# Fitting a nanobody to a schistosome CS domain protein

How does a binder grip a surface that is both greasy and positively charged? This site on a CS domain-containing protein from Schistosomatidae mixes leucines, isoleucines and a proline with lysines and arginines, across both strands and loops. Covering hydrocarbon is favorable, but any polar group buried along with it needs a partner to replace the water it loses.

Target sequence: MAYSSRDDNSVVPNYALDTSLATNKLRITIQIHGLKSSTILEFHKKLIPKLYKKASNGEIVFHLSNDGFLFEFHGLDTLKDCNYRLHVNKLPGTLDNKRSQLIVREDAVEIILIKIDDSSWSSVLSEGLHIIENEKK

Starting nanobody (VHH): QLQLVESGGGLVQAGGSLRLSCTASGSTNDDGWFRQGPGKEREFVAVIWQNEGEMWYVDSVKGRFTISRDNAKNTLYLQMNSLKSEDTAVYYCAASVDSNTFAEHYWGKGTRVTVSS

Backbone model:
């Protein structure tokens, strides 16, 4: 049971889609001007250490489902009024939770999606995302 | 499946040098070296991350070991200088195929390094 996201003042962000990394990787780029990051080294004694960037002036919620995902951004400090929600479903195939990920960068967030069957994302480029609107309730 | 093959191990006197290699059968994201000394648990030695090209080492080898990678050959290297008897171990190559360190990790069979006094 996941709680609902923040209040209803979140908006759908502008985003871009591409497969330039690889045909089996859908990259969704969300521009968040002013987003800052910190580099985190996470040591796991029996696994390769993880190096990643964490948002330092906002909080990110990212949840993968079988055919979609929920992304939220709740800005802090200089981004206090910046609140985004991107809730997607009806993606073709089943998402691979182990290889799909969210990457934080300066001024942007990238969501990289891969299907369990490792198939191409070409159809999504032409059709776009099916966005679930956050209405009522 | 990704396959990893180590080579370059051997017997060397303290103060000497060795260069280990690990060839992967396909592309990798992050690569590392681990080692297991006699009677000890496997321990981390070094990592190189593809996304940033950054490298990190366990303190006991810092300044003596250098990790590097030739992406065109899918080959990972470990240059080991100023070897000590404490460096005696089986050295294992490790790789992941994504940026998430909790995804599948692949391991080689190991190459033995013995440092004699």
């Amino acid at each position: 049971m996941a709680y609902s996201s923040r209040d209803d003042n979140s908006v759908v962000p502008n985003y871009a889609l591409d497969t330039s990394l690889a045909t089996n990787k859908l990259r969704i780029t969300i521009q968040i001007h002013g987003l800052k990051s910190s580099t985190i080294l996470e040591f796991h004694k029996k696994l390769i250490p993880k190096l990643y960037k964490k948002a330092s002036n906002g909080e990110i919620v990212f949840h993968l489902s079988n055919d979609g995902f929920l992304f939220e951004f709740h800005g802090l400090d200089t981004l206090k009024d910046c609140n985004y929600r991107l809730h997607v479903n009806k993606l073709p195939g089943t998402l691979d939770n182990k290889r799909s990920q969210l990457i934080v960068r300066e001024d942007a967030v990238e969501i990289i999606l891969i299907k369990i069957d490792d198939s191409s994302w070409s159809s999504v480029l032409s059709e776009g995302l099916h966005i679930i609107e956050n209405e009522k309730k | 499946q990704l396959q990893l093959v180590e080579s370059g191990g051997g017997l060397v006197q303290a103060g000497g040098s060795l260069r280990l290699s690990c060839t992967a059968s396909g592309s990798t994201n992050d690569d590392g070296w681990f080692r297991q000394g006699p009677g000890k648990e496997r321990e981390f030695v070094a990592v190189i991350w593809q996304n940033e090209g950054e490298m990190w080492y366990v303190d006991s080898v810092k300044g003596r070991f250098t990790i590097s990678r030739d992406n065109a050959k899918n080959t990972l290297y470990l240059q080991m200088n100023s070897l000590k008897s404490e460096d005696t171990a089986v050295y294992y190559c490790a790789a992941s195929v994504d940026s998430n360190t909790f995804a599948e990790h692949y391991w080689g069979k190991g190459t033995r390094v013995t440092v004699s006094s």

All structures and binding changes here are computed predictions, not laboratory measurements. Residues are numbered sequentially along each chain, without an antibody numbering scheme, and CDR1 to CDR3 are the nanobody's binding loops. Each mutant is built on and compared with the current lead, the best design so far.

1. Q: What does F102Q do in CDR3? The starting design has no reliable placement on the target, so the contacts of F102 are unknown. A: The mutant is predicted to bind better and becomes the current lead. Q102 makes no consistent contact with the target, so its contacts do not explain the gain.

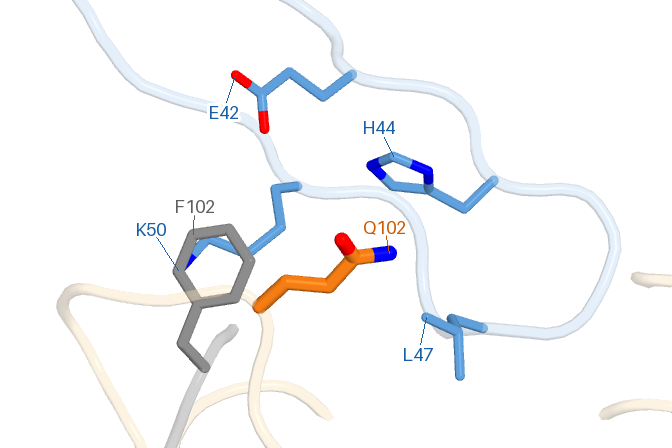
F102Q beside target E42, H44, L47 and K50, with the old side chain gray, the new one orange and target residues blue. Here and below, any dashes link polar atoms that lie close in one sampled model; some don't hold up in repeat predictions, and the text doesn't count them.

2. Q: How does V47I/W49F fare around the start of CDR2? V47 rests on target I48 and P49, while W49 covers target L41, P49, K50 and L51 and hydrogen bonds to the P49 backbone. A: Predicted affinity decreases sharply. The complex has no dependable arrangement. Phenylalanine lacks tryptophan's reach and its ring NH donor, a plausible cause, though the larger isoleucine may also contribute.

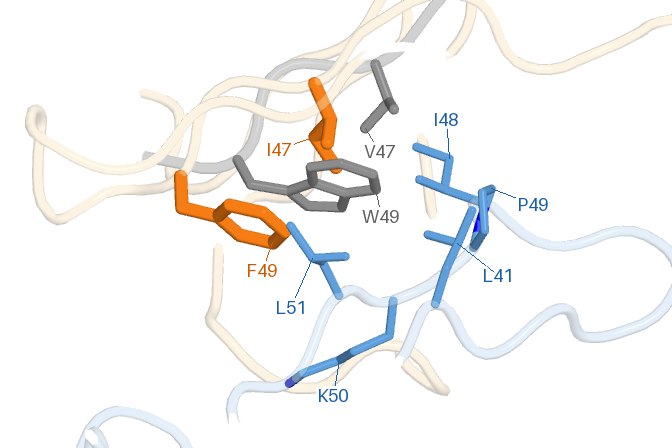
V47I/W49F with target L41, I48, P49, K50 and L51.

3. Q: In CDR1, D30 only grazes target I48 and K50. What happens with D30Y? A: This mutant scores far below the current lead. Its contacts cannot be assigned with confidence. A small acid probably suits the nearby lysine better than a bulky neutral ring does.

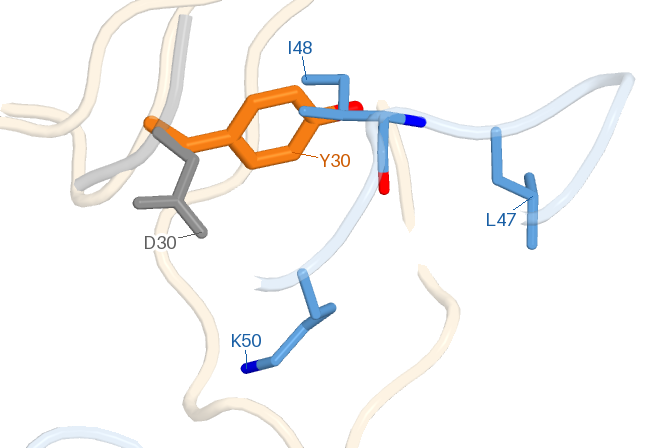
D30Y overlaid on the earlier pose, with target L47, I48 and K50.

4. Q: What comes of N29Q/E54Y? N29 in CDR1 has no regular partner, and E54 in CDR2 lies against target L51. A: The pair is expected to enhance affinity, and both changes are carried forward. Q29 reaches target R99, and Y54 lies across target L51 and K53. Binder E52 gains hydrogen bonds to target Q101 and, through its backbone, R105, while binder F34 loses touch with target K46. Longer reach at 29 and a broader surface at 54 could each help, but their shares cannot be separated.

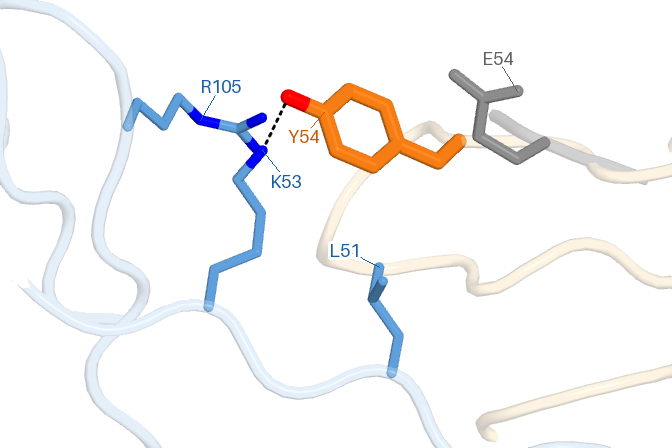
E54Y with target L51, K53 and R105.

5. Q: A95, at the base of CDR3, brushes target I48. What is the effect of A95P? A: The change is predicted to weaken binding greatly. No trustworthy complex emerges. Proline restricts the backbone and removes its NH, so it may distort the way the loop leaves the framework.

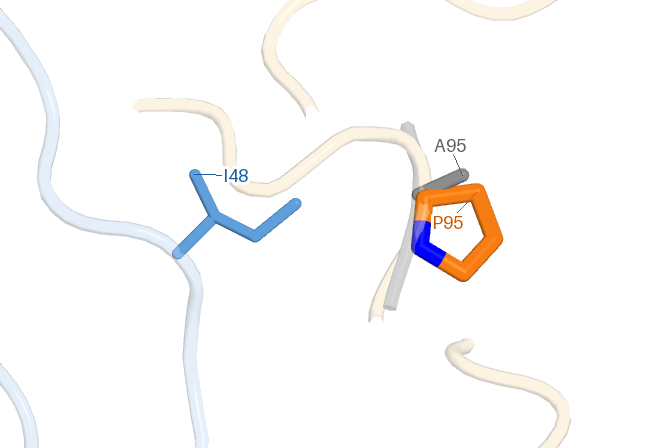
A95P overlaid on the earlier pose, next to target I48.

6. Q: What about W49V, made alone? In the current lead, W49 covers target L41, P49 and L51 and hydrogen bonds to the P49 backbone. A: The mutant is predicted to bind far worse. Its placement is unresolved. Like phenylalanine earlier, valine is smaller than tryptophan and has no side-chain donor, which suggests that ring area, the hydrogen bond or both matter here.

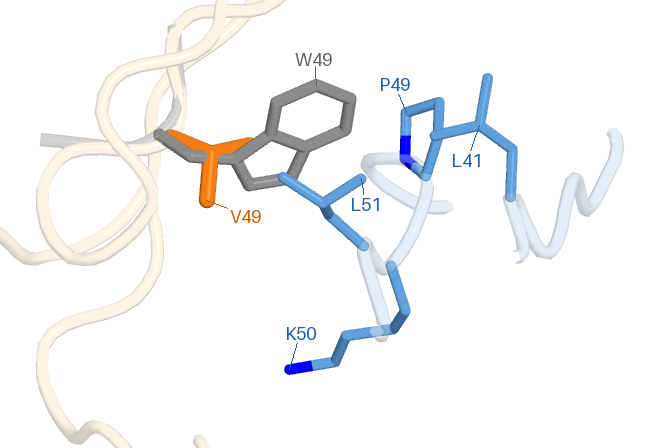
W49V overlaid on the earlier pose, with target L41, P49, K50 and L51.

7. Q: How does CDR2 respond to N51R? N51 hydrogen bonds to target K25 and Q101, nestles against target Q101 and I112, and bonds through its backbone to target R105. A: Predicted affinity decreases. R51 keeps a bond to target Q101 and meets target I103, but drops the other partners. Elsewhere, binder D30, F34 and W56 gain contacts with target K50, K46 and P49, respectively, while binder Q29, V47 and E52 lose theirs with target R99, I48 and Q101. Arginine is probably too long for this niche, and it brings positive charge to a basic neighborhood.

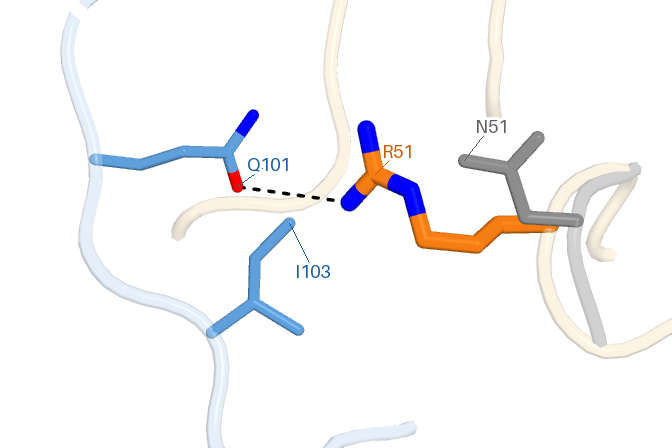
N51R with target Q101 and I103, the old binder overlaid on the new pose.

8. Q: What does Y54D/S99W do? Y54 lies on target L51 and K53, and S99 in CDR3 hydrogen bonds to target Q101. A: The pair is expected to reduce affinity substantially. There is no convincing binding geometry to inspect. Aspartate offers little to a leucine, and tryptophan may not fit where serine sits, so either change could be responsible.

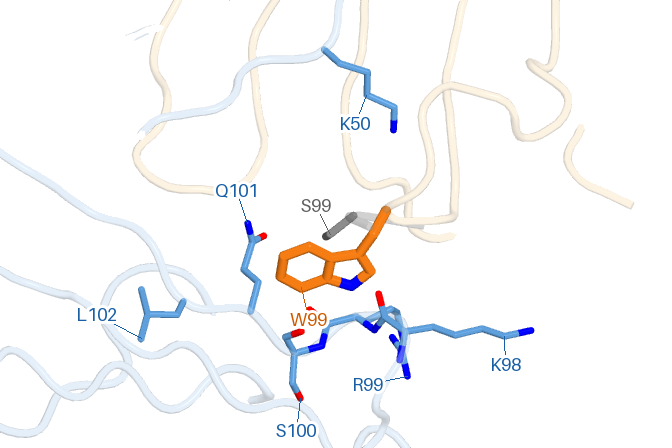
S99W overlaid on the earlier pose, with target K50 and K98 through L102.

9. Q: N100 in CDR3 hydrogen bonds to the backbone of target N97, K98 and S100. How does N100W compare? A: It scores far below the current lead. The new contacts are uncertain. Asparagine's compact amide both donates and accepts hydrogen bonds, and a large indole probably cannot reproduce that fit to the target loop.

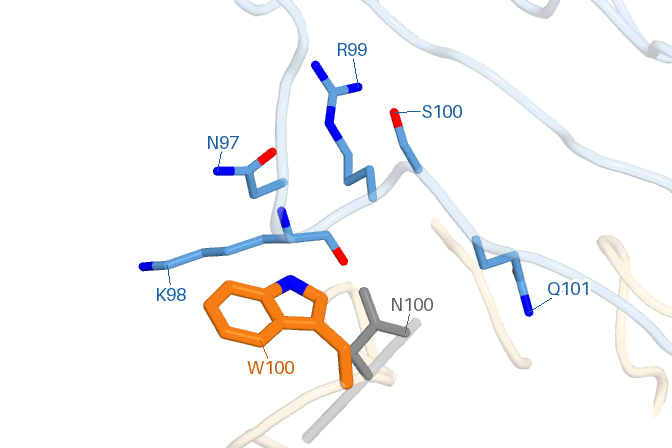
N100W overlaid on the earlier pose, with target N97 through Q101.

10. Q: What follows from S99D, which replaces the serine bonded to target Q101 with an acid? A: Predicted affinity decreases steeply. The nanobody finds no reliable position. Although target K98 and R99 are close, a carboxylate here may be crowded, or shed water without reaching a charged partner. Together with the tryptophan mutant, this hints at a tight space.

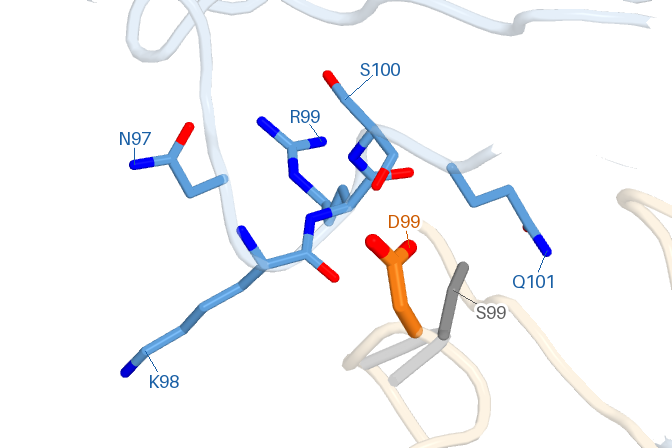
S99D overlaid on the earlier pose, with target N97 through Q101.

11. Q: Where does Y54M/A95E land? Y54 contacts target L51 and K53, and A95 lightly touches target I48. A: The mutant is predicted to bind much worse. M54 retains only target L51, and E95 still just skims target I48. Binder Q29 leaves target R99, and binder N51 loses its hydrogen bonds to target K25 and Q101. These indirect losses may explain the drop, but neither change can be singled out.

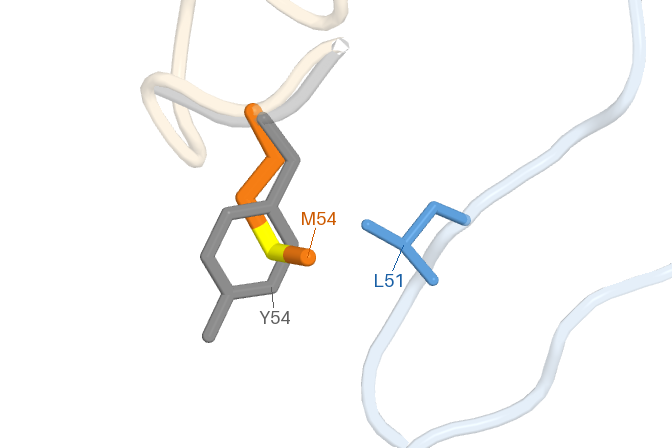
Y54M with target L51, the old binder overlaid on the new pose.

12. Q: What is the result of Q29T/N51Y? Q29 leans on target R99, while N51 engages target K25, Q101, R105 and I112. A: Together they are predicted to weaken binding severely. No clear docking arrangement remains. Threonine may fall short of the arginine, and tyrosine may overfill the asparagine's niche.

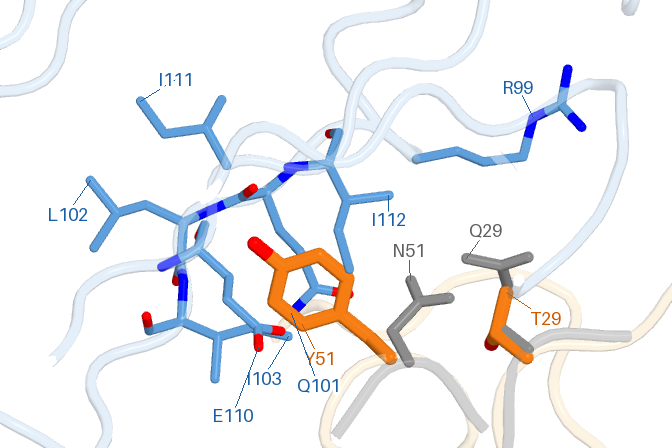
Q29T/N51Y overlaid on the earlier pose, with target residues including R99, Q101, I103 and I112.

13. Q: What does N51V do, putting a similarly sized hydrocarbon in place of the amide bonded to target K25 and Q101? A: It is expected to reduce affinity by a wide margin. The modelled complex is too uncertain to read. Valine's side chain cannot hydrogen bond, so the position appears to need polarity as well as modest size.

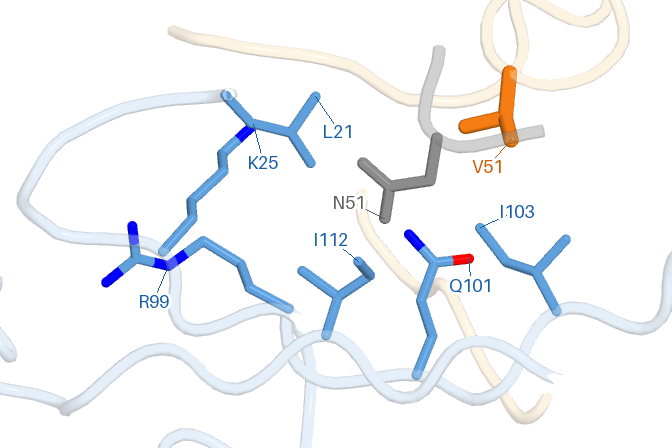
N51V with target L21, K25, R99, Q101, I103 and I112.

14. Q: How does W56I/H105M perform? W56, at the end of CDR2, sits on target L41 and F43, and H105 in CDR3 sits on target L47 and I48. A: The mutant scores far below the current lead. It cannot be placed with confidence. Both changes remove a flat ring from hydrophobic target surface, so poorer packing at either position is a reasonable guess.

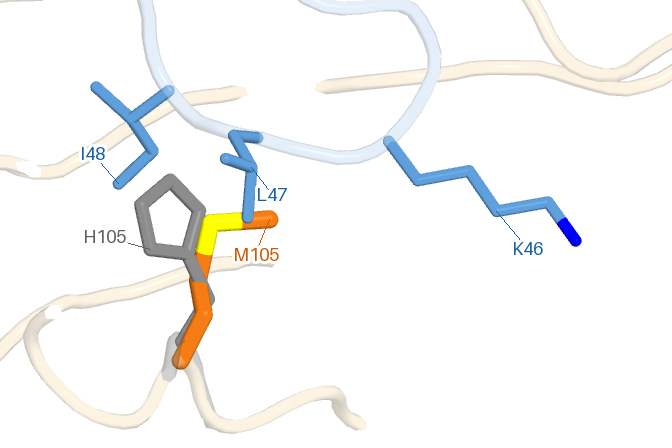
H105M overlaid on the earlier pose, with target K46, L47 and I48.

15. Q: What happens with N51Q, which adds a methylene to the side chain contacting target K25, Q101 and I112? A: Predicted affinity decreases greatly. The nanobody shifts, leaving Q51 without a lasting contact. Binder Q29 loses target R99 and binder E52 loses target Q101 and I103, although binder F34 regains target K46. Alongside arginine, tyrosine and valine, this suggests that position 51 needs an amide at asparagine's exact reach.

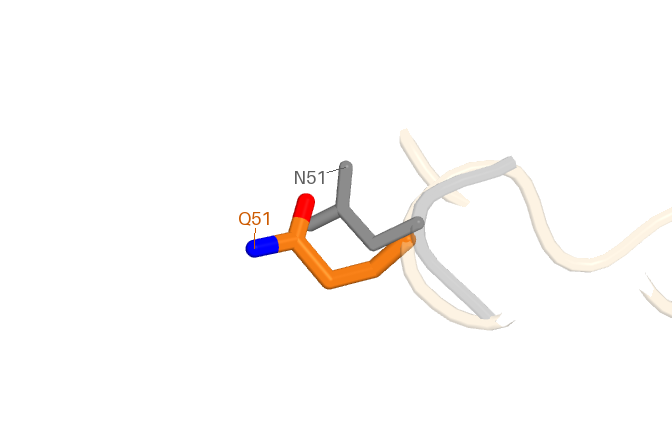
N51Q with the old binder overlaid on the new pose and no target residue near enough to draw.

16. Q: What does S99A do, removing the hydroxyl from the serine that hydrogen bonds to target Q101? A: The change is predicted to strengthen binding and joins the current lead. A99 fits against target R99 and Q101, and its backbone hydrogen bonds to target K50 and the backbone of target K98. Binder D30 gains a salt bridge with target K50, while binder W56 and Q102 meet target P49 and L47, respectively. A methyl group may let the loop settle closer than serine, aspartate or tryptophan allows.

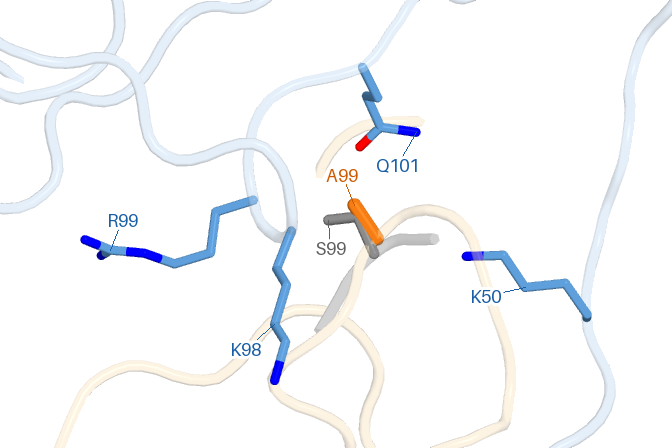
S99A with target K50, K98, R99 and Q101.

The best design overall is N29Q/E54Y/S99A/F102Q. It is predicted to bind far better than the start, with moderate confidence in the modelled interface.

Final sequence: QLQLVESGGGLVQAGGSLRLSCTASGSTQDDGWFRQGPGKEREFVAVIWQNEGYMWYVDSVKGRFTISRDNAKNTLYLQMNSLKSEDTAVYYCAASVDANTQAEHYWGKGTRVTVSS

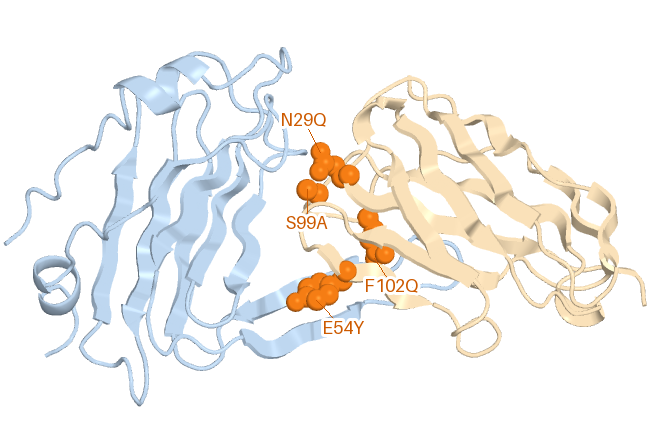
The whole final complex, with the target pale blue, the binder pale orange and side chains that differ from the start as orange spheres.

For this target, the predictions favor broad coverage of the hydrophobic residues L41, F43, L47, I48, P49 and L51. Binder F34, F44, V47, W49, Y54, W56 and H105 supply it, mostly with rings, and the clearest evidence is for tryptophan at 49. They also favor short amides at the polar positions: binder N51 for target K25 and Q101, and binder N100 for the target's loop backbone. Alanine suits binder position 99, while Q29 rests on target R99 and Q102 bonds to the backbone of target I48. Binder acids D30, E41 and E104 pair with target K50, K45 and K98, respectively.

The predictions argue against shrinking binder W49, replacing either of those asparagines, trading D30 for a large ring or putting proline at 95. They also disfavor an acid at 99, so even on this basic surface, negative charge seems best placed where it can reach a partner.